# Shaping an antibody Fv against dodecin

The target is dodecin from Halobacteria: MGETIKVIELVGTSTDSWEDAAQNALNDADELLENLSGIEIESQTADIEDGQIERYKTTVHVAFALQDR

The starting Fv, numbered sequentially along each chain, is: VH: QVQLPESGPRLVKPSETLSLTCSVSGEPMSGGVIQWTWIRQHPGKGLEWIGNIFVNGITNYSPSLKTRLTISIDTSKNQFYLRLNSATAADTAVYYCARDGGENDDGTIIYDGMGVWGQGTTVTVSS VL: DIVMTQSPLSLPVTPGEPASISCRSSQSLVNFAGNSDLDWYLQKPGQSPQLLIYLSSIRFSGVPDRFSGSGSGTYFTLKISRVEAEDVGVYYCMQDLRTPYTFGQGTKVEIK

Folding the sequences together gives this model.
Amino acid sequence: MGETIKVIELVGTSTDSWEDAAQNALNDADELLENLSGIEIESQTADIEDGQIERYKTTVHVAFALQDR
Amino acid sequence: QVQLPESGPRLVKPSETLSLTCSVSGEPMSGGVIQWTWIRQHPGKGLEWIGNIFVNGITNYSPSLKTRLTISIDTSKNQFYLRLNSATAADTAVYYCARDGGENDDGTIIYDGMGVWGQGTTVTVSS
Amino acid sequence: DIVMTQSPLSLPVTPGEPASISCRSSQSLVNFAGNSDLDWYLQKPGQSPQLLIYLSSIRFSGVPDRFSGSGSGTYFTLKISRVEAEDVGVYYCMQDLRTPYTFGQGTKVEIK
């Protein structure tokens, strides 16, 4: 049987980097992922305060299998 | 079984804040990929997605409402909330909460889409 | 924003006959895993919407098999093989590929 793949859009945040922001989004999804199929980066933005990056934001699409056999 | 009753004032005066609560019963709000969602329907019109929230507090808002809209969540109360500031008559609608995504009884993700909806609450913005 | 356009907007039907509703998106709804992020909902008179179909073709639990969804990319079809009286209401397609998620205008199905 083929797998049915769901993709969801998540936004992760971090004070350290866009990569860490993406990982934080995946950590929130990790409890439900049985078969991670992939991730796609949709955007990277940041909140600016006093000329400094205050918070990194990474929007991701996360793919995982819908499971129930 | 999961139920999503909406509650809050049914009459809101113009310029005041529209505030609603969705109370989740039947299971805890714990899935990280579940999108706790607000939908509205103006009188005689179709459905409009307003926004959603994940349990980590990350939100997505409809651009048309973003400047006035706050969606928040309190997992200890098993509730999520809608606040829409500076209400106008154009905000008169039936408001639904919904659960986007779901899992079977062993925690496996089994569907996409809004499989559970509240019964809806009518909010009228009028002087 | 992805615009969803349904046709027809009004669909009078005779019980026992087939019905077909189309939905077109302004952009491809194919996600990076190759599935189409298109859902179908039914709102029966006086009720909340209910999910019928997700990922363009998968029936939600408890939905009768007379309902089927098909299509990919930008054009999608919901079919009812034999309409029953309980199937009246407004049908909506919805994309959930990119926020803001958007619905079609609705197709009102009623017994003629």
């Amino acid at each position: 049987m083929g797998e049915t793949i769901k993709v969801i859009e998540l936004v992760g945040t971090s004070t350290d980097s866009w990569e860490d922001a993406a990982q934080n989004a995946l950590n929130d999804a990790d409890e439900l992922l049985e078969n991670l199929s992939g991730i796609e980066i949709e955007s990277q933005t940041a909140d600016i305060e006093d000329g400094q990056i205050e918070r990194y934001k990474t929007t991701v699409h996360v793919a995982f299998a819908l499971q129930d056999r | 079984q999961v139920q999503l009753p909406e509650s809050g004032p049914r009459l809101v005066k113009p310029s005041e804040t529209l505030s609603l609560t969705c109370s989740v019963s039947g299971e805890p709000m714990s899935g990280g990929v579940i999108q706790w969602t607000w939908i509205r329907q103006h009188p005689g019109k179709g459905l409009e997605w307003i926004g959603n929230i994940f349990v980590n507090g990350i939100t997505n808002y409809s651009p048309s409402l973003k400047t006035r809209l706050t969606i928040s969540i309190d997992t200890s109360k098993n509730q999520f909330y809608l606040r829409l500031n500076s209400a106008t008559a154009a905000d008169t609608a039936v408001y639904y909460c919904a659960r986007d995504g779901g899992e079977n009884d062993d925690g496996t993700i089994i569907y996409d889409g809004m499989g559970v909806w509240g019964q809806g609450t009518t909010v009228t913005v009028s002087s | 924003d992805i615009v969803m356009t349904q046709s027809p907007l009004s669909l009078p039907v005779t019980p026992g006959e087939p019905a077909s509703i189309s939905c077109r998106s302004s952009q491809s709804l194919v996600n990076f895993a190759g599935n189409s992020d298109l859902d179908w909902y039914l709102q029966k008179p006086g009720q909340s919407p209910q999910l019928l179909i997700y990922l363009s073709s998968i029936r939600f639990s408890g939905v009768p098999d007379r309902f089927s969804g098909s299509g990919s990319g930008t054009y999608f079809t919901l079919k009812i093989s034999r309409v029953e009286a309980e199937d009246v209401g407004v049908y909506y397609c919805m994309q959930d590929l990119r926020t803001p998620y958007t619905f079609g205008q609705g197709t009102k199905v009623e017994i003629k």

Every structure and outcome here comes from computer prediction, with nothing measured at the bench.

## The light loops and heavy CDR-H3

Q: The starting Fv has no reliably predicted position on dodecin, so its contacts are unknown. What does heavy Asp112→Glu + light Phe32→Thr do?

A: The calculation disfavors it. The variant cannot be placed reliably either, leaving no contacts to explain why. The starting design remains the parent, the best so far and the base for the next step.

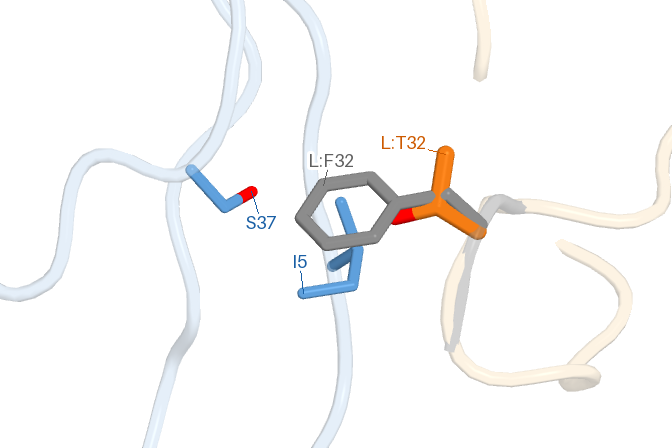
Light Phe32→Thr is shown with target Ile5 and Ser37, the old binder overlaid on the new pose, with the old side chain gray, the new one orange and target residues blue. In every panel, a dashed line is a polar contact in that particular model; the text counts only contacts that most of the models share.

Q: Light Thr99, in CDR-L3, likewise has no known partner. How does light Thr99→Leu fare?

A: The predicted effect is positive, and this becomes the parent. The Fv now takes a defined position, with light Leu99 resting against target Glu9 and hydrogen-bonding to it through the leucine backbone. Threonine has the same backbone, so the larger side chain may help by seating the loop.

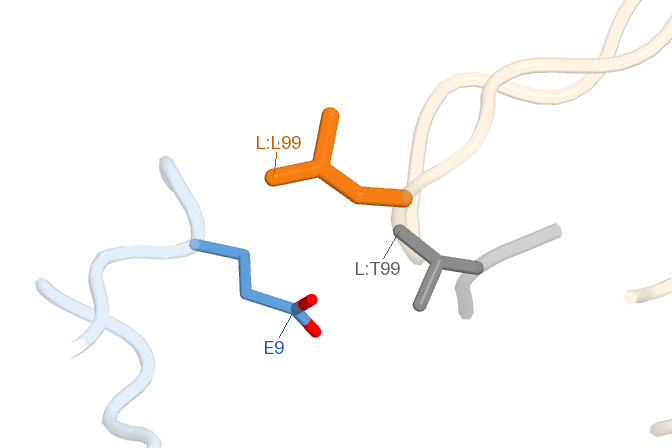
Light Thr99→Leu appears beside target Glu9.

## Heavy CDR-H2, the target helix and neighboring loops

Q: Heavy Asn56, in CDR-H2, hydrogen-bonds to Glu31 and touches Leu32 on the target's helix. What comes of heavy Asn56→Tyr?

A: This swap is disfavored, and the placement of the Fv becomes uncertain. A bulky ring may be unable to reproduce the small amide's hydrogen bond in that space.

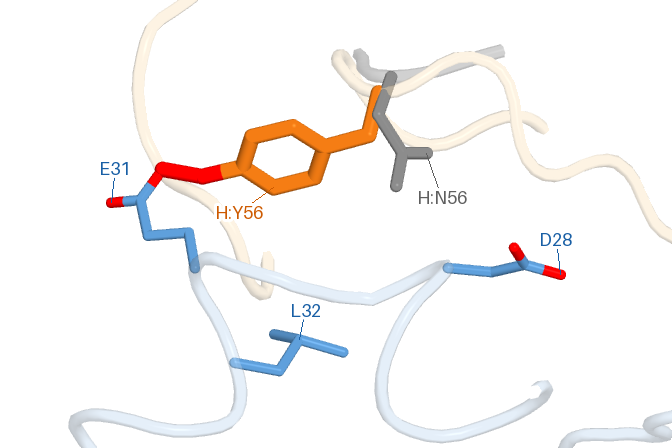
Heavy Asn56→Tyr is drawn with target Asp28, Glu31 and Leu32.

Q: Heavy Asp112 in CDR-H3 forms a salt bridge with target Lys6, while light Ile58 in CDR-L2 lies against target Arg69. What about heavy Asp112→Glu + light Ile58→Gln?

A: The pair has a negative predicted effect and yields no dependable complex. Glutamate keeps the charge but adds length, which might misalign the bridge, though the light-chain swap could equally be responsible.

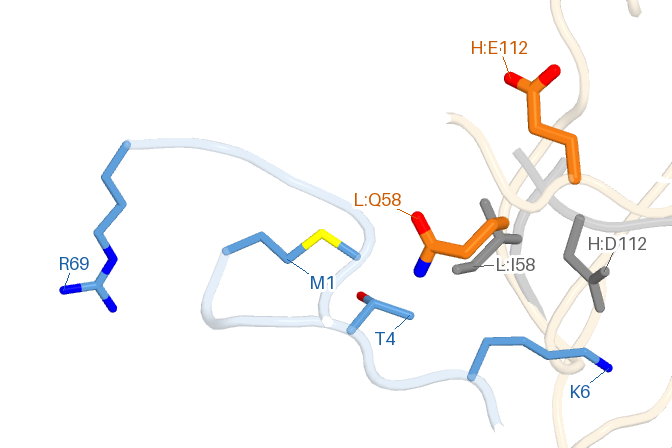
Heavy Asp112→Glu + light Ile58→Gln is shown with target Met1, Thr4, Lys6 and Arg69.

Q: Heavy Ile58 touches target Asp28, and light Leu99 holds target Glu9. Heavy Ile109 meets target Phe64 and shares a backbone hydrogen bond with target Gln67. What follows from heavy Ile58→His + heavy Ile109→Pro + light Leu99→Arg?

A: The step is disfavored by the calculation, with no trustworthy contacts to inspect. Proline restricts the backbone and lacks an amide hydrogen, making it a plausible culprit, but the three swaps cannot be separated.

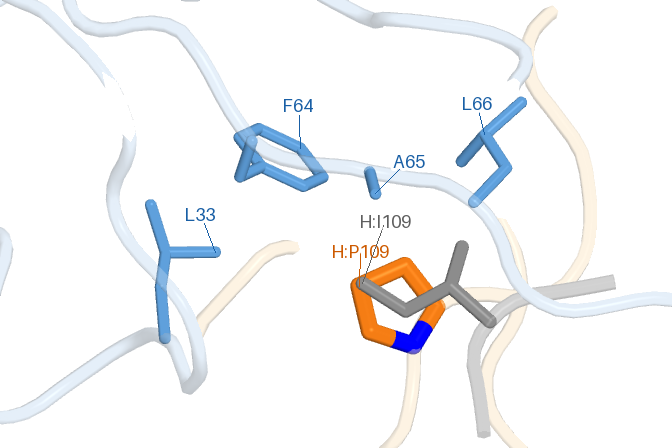
Heavy Ile109→Pro appears with target Leu33, Phe64, Ala65 and Leu66.

Q: The parent still has heavy Ile58 against target Asp28. What does heavy Ile58→Tyr do alone?

A: The predicted effect is neutral, so the parent stays. Tyrosine reaches target Leu10 and hydrogen-bonds to the backbone of target Val11, while light Ile58 loses target Arg69. The gains and losses may cancel.

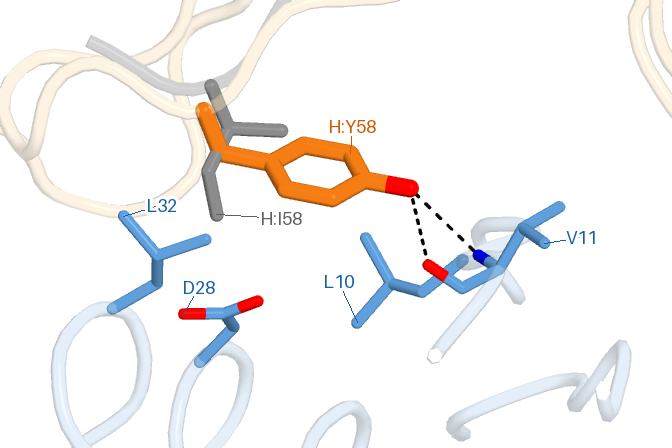
Heavy Ile58→Tyr is drawn with target Leu10, Val11, Asp28 and Leu32.

Q: Heavy Phe54 in CDR-H2 covers target Ile8 and Leu32. Light Arg98 in CDR-L3 pairs with target Glu42 and touches target His61. How does heavy Phe54→Tyr + light Arg98→Leu turn out?

A: It is disfavored, and the Fv no longer docks convincingly. Adding a hydroxyl at a hydrophobic patch could be costly, as could replacing a charged residue with leucine, and neither is tested alone.

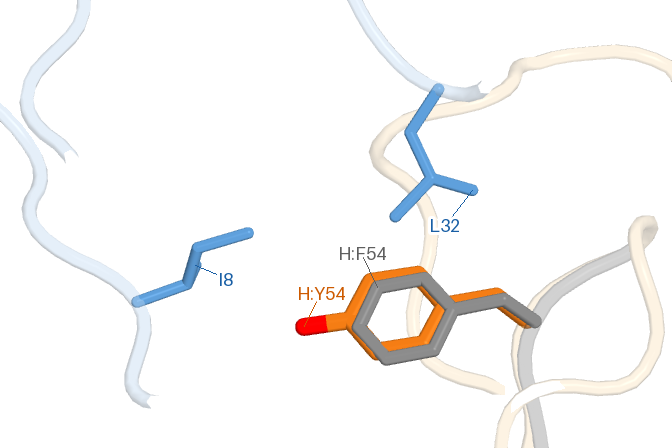
Heavy Phe54→Tyr is shown beside target Ile8 and Leu32.

## CDR-L1, CDR-H1 and CDR-L3

Q: In CDR-L1, light Asn31 and Asn35 both hydrogen-bond to the backbone of target Ile5, and Asn31 also touches target Val7. What happens with light Asn31→Thr + light Asn35→Ser?

A: The calculation favors the pair, and both swaps carry forward. Light Ser35 keeps the bond to Ile5, while light Thr31 keeps only the Val7 contact. Light Phe32 gains target Val62, and light Asp37 gains target Lys6. Meanwhile, heavy Phe54 loses target Ile8, and heavy Thr108 and Ile109 lose their links to target Gln67. The more compact side chains may let CDR-L1 settle closer to the target strand.

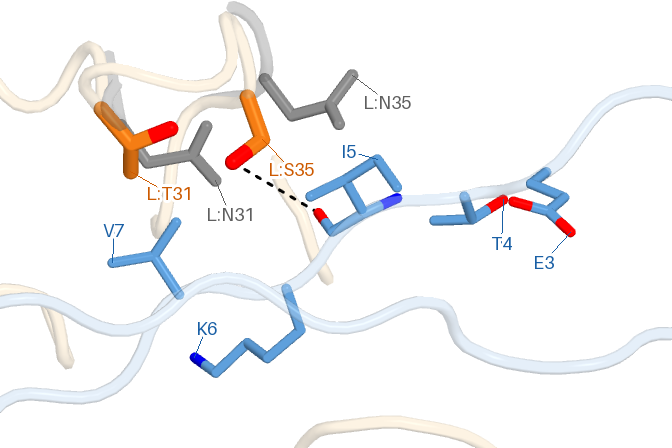
Light Asn31→Thr + light Asn35→Ser appears with target Glu3, Thr4, Ile5, Lys6 and Val7.

Q: Light Phe32 nestles among target Val7, Gly38 to Glu40, and His61 to Ala63. Heavy Gly32 grazes target Leu32, and light Asp96 forms a salt bridge with target Lys6. What is the effect of heavy Gly32→Asn + light Phe32→Tyr + light Asp96→Glu?

A: The predicted effect is negative. Heavy Asn32 contacts Leu32, and light Glu96 keeps the bridge and adds a backbone hydrogen bond to Lys6. Light Tyr32 bonds to the backbone of target Ala63 but loses Gly38, Ile39 and Val62. Its hydroxyl may keep the ring from seating fully, although the other swaps and shifting contacts elsewhere leave the cause open.

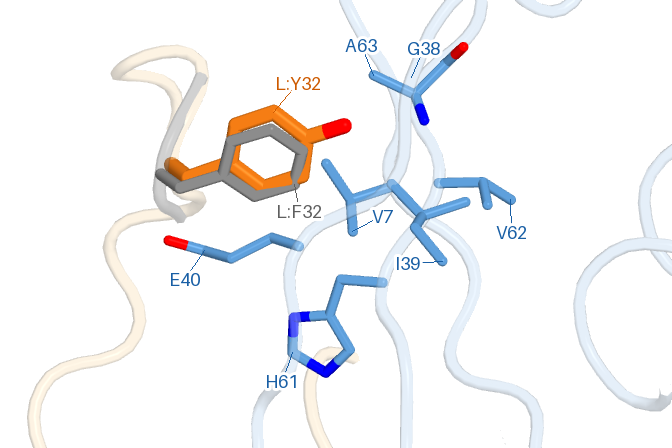
Light Phe32→Tyr is drawn among target Val7, Gly38, Ile39, Glu40, His61, Val62 and Ala63.

Q: Heavy Val33 in CDR-H1 touches target Leu33 and Phe64, heavy Asn60 in CDR-H2 has no consistent partner, and light Arg98 engages target Glu42 and His61. What does heavy Val33→Ser + heavy Asn60→Gln + light Arg98→Lys bring?

A: This step is favored and supplies the new parent. Heavy Ser33 bonds backbone to backbone with target Leu32, and heavy Gln60 hydrogen-bonds to the backbone of target Glu9. Light Lys98 only brushes Glu9, and light Phe32 loses target Val62. In CDR-H3, heavy Thr108 gains target Gln67, and heavy Ile109 gains target Phe64 and Leu66. A smaller residue at heavy 33 and a longer one at heavy 60 plausibly bring the target's backbone within reach, but the credit belongs to the set.

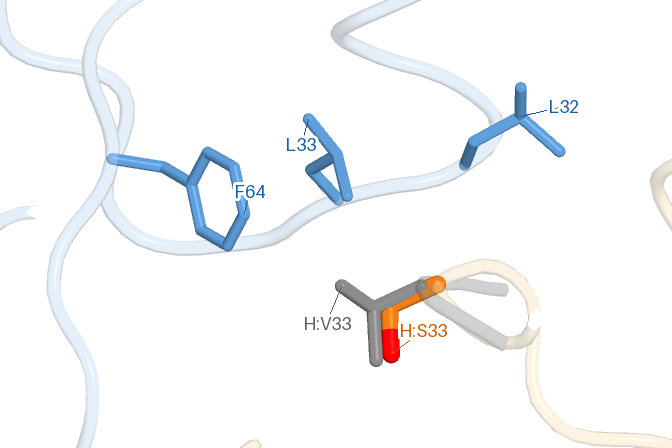
Heavy Val33→Ser is shown with target Leu32, Leu33 and Phe64.

Q: Light Leu97, in CDR-L3, leans on target His61. How does light Leu97→His compare?

A: The calculation disfavors it. Histidine only skims target Glu9 and His61, and light Asp37 loses its packing against target Lys6. Light Lys98 gains a salt bridge to target Glu42, apparently too little compensation. Leucine's nonpolar shape probably fits this spot better than a flat, polar ring.

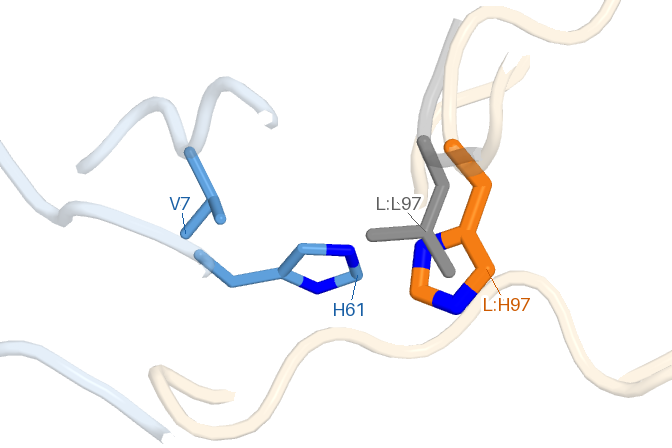
Light Leu97→His appears beside target Val7 and His61.

## The interface rim and the target's tail

Q: Heavy Ile58 rests on target Asp28, while light Ile58 now just reaches target Thr4. What results from heavy Ile58→Leu + light Ile58→Lys?

A: The calculation is essentially indifferent, and neither swap is kept. Heavy Leu58 preserves the Asp28 contact. Light Lys58 hydrogen-bonds to Thr4 and forms a salt bridge with target Asp68, but these polar contacts may do little more than replace interactions with water.

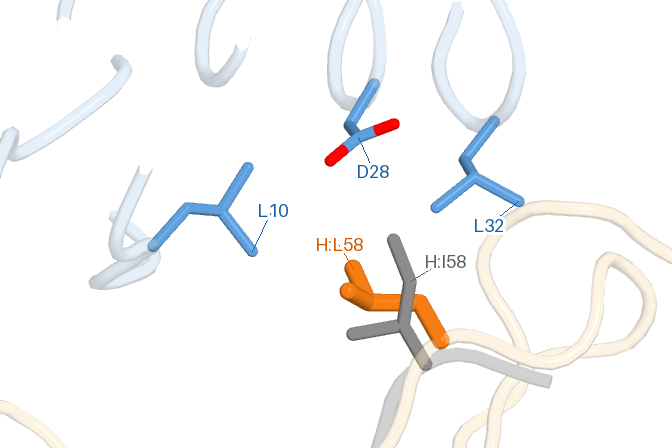
Heavy Ile58→Leu is drawn with target Leu10, Asp28 and Leu32.

Q: Heavy Ser33 bonds to the backbone of target Leu32, heavy Tyr111 in CDR-H3 grazes target Leu66, and light Thr31 touches target Val7. What about heavy Ser33→Val + heavy Tyr111→Ser + light Thr31→Asn?

A: The predicted effect is strongly negative, and the Fv shifts on dodecin. Heavy Val33 now meets target Ile8, Ala29 and Leu33, heavy Ser111 makes a backbone hydrogen bond to target Lys6, and light Asn31 stays on Val7. Heavy Thr108 and Ile109 give up target Gln67, and Ile109 also loses target Phe64. That disruption of CDR-H3 likely matters, though no single swap can be blamed.

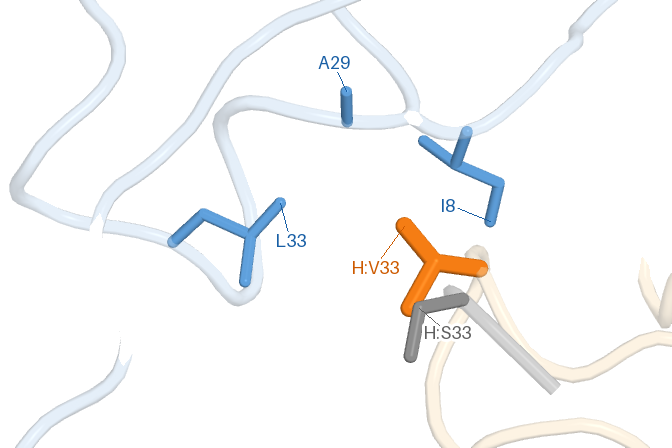
Heavy Ser33→Val is shown with target Ile8, Ala29 and Leu33, the old binder overlaid on the new pose.

Q: Heavy Gly32 and Val55 make only glancing contact with target Leu32, as heavy Tyr111 does with target Leu66. How does heavy Gly32→Lys + heavy Val55→Phe + heavy Tyr111→Glu fare?

A: The calculation favors the trio, which joins the parent. Heavy Lys32 and Phe55 both press against Leu32, while heavy Asn56 lets go of it. Heavy Glu111 forms a salt bridge with target Arg69. Fuller cover of the helix's leucine and a matching charge at the tail could each contribute.

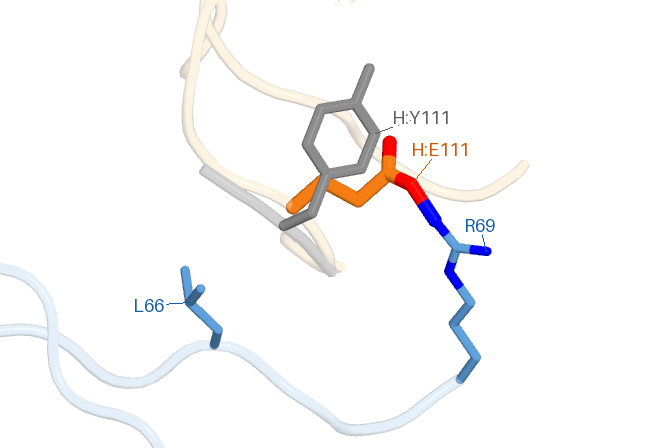
Heavy Tyr111→Glu appears with target Leu66 and Arg69.

Q: In this parent, light Lys98 forms a salt bridge with target Glu42. What does light Lys98→Tyr change?

A: The prediction comes out about level, so lysine stays. Tyrosine lies against target His61, and light Leu97 picks up target Val7. The added packing seems to offset the missing bridge.

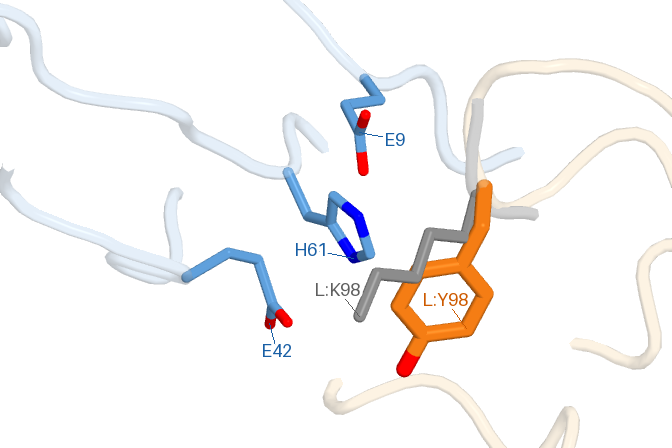
Light Lys98→Tyr is drawn with target Glu9, Glu42 and His61.

Q: Heavy Thr108 sits against target Gln67. What happens with heavy Thr108→Asn?

A: The swap is neither favored nor disfavored, and the parent stands. Asparagine, also small and polar, keeps the Gln67 contact, which may explain the tie. Heavy Glu111 loses its packing against target Arg69 at no evident cost.

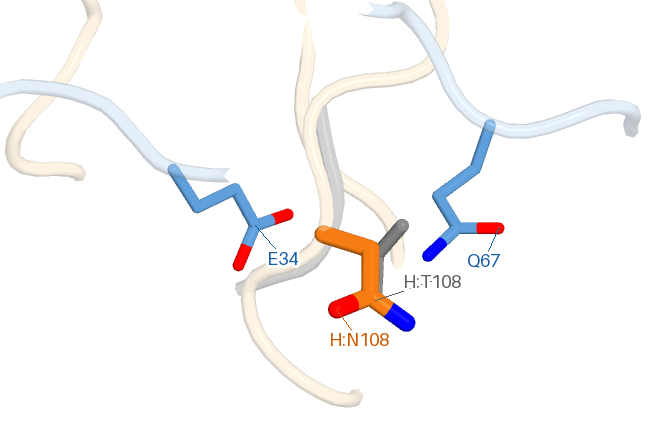
Heavy Thr108→Asn is shown beside target Glu34 and Gln67.

## The whole interface

The best design, favored far above the start by the calculation, is: VH: QVQLPESGPRLVKPSETLSLTCSVSGEPMSGKSIQWTWIRQHPGKGLEWIGNIFFNGITQYSPSLKTRLTISIDTSKNQFYLRLNSATAADTAVYYCARDGGENDDGTIIEDGMGVWGQGTTVTVSS VL: DIVMTQSPLSLPVTPGEPASISCRSSQSLVTFAGSSDLDWYLQKPGQSPQLLIYLSSIRFSGVPDRFSGSGSGTYFTLKISRVEAEDVGVYYCMQDLKLPYTFGQGTKVEIK

It carries heavy Gly32→Lys + Val33→Ser + Val55→Phe + Asn60→Gln + Tyr111→Glu, and light Asn31→Thr + Asn35→Ser + Arg98→Lys + Thr99→Leu.

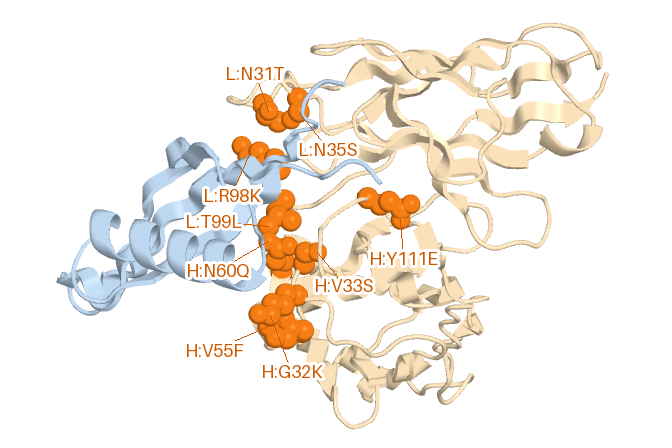
The final complex shows dodecin in pale blue and the Fv in pale orange, with side chains that differ from the start as orange spheres.

Along dodecin's strands, the predictions favor nonpolar packing supported by backbone hydrogen bonds. Light Phe32 spans several strands, light Leu97 meets target His61, and light Leu99, the only swap favored on its own, holds target Glu9 alongside heavy Gln60. Compact polar residues suit light 31 and 35. Target Lys6 is surrounded by short acidic side chains: heavy Asp112, light Asp37 and light Asp96.

At the helix, the favored arrangement covers target Leu32 with heavy Phe54, Phe55 and Lys32, beside a small serine at heavy 33. Toward the tail, hydrophobic heavy Ile109 meets target Phe64 and Leu66 and bonds to the backbone of target Gln67, while acidic heavy Glu111 answers target Arg69. Heavy 58, heavy 108, light 58 and light 98 tolerate some variety.

The predictions argue most directly against tyrosine at heavy 56 and histidine at light 97. With less certainty, because the swaps come in groups, they also discourage replacing light Phe32 or heavy Phe54, lengthening the aspartates around target Lys6, and putting proline at heavy 109.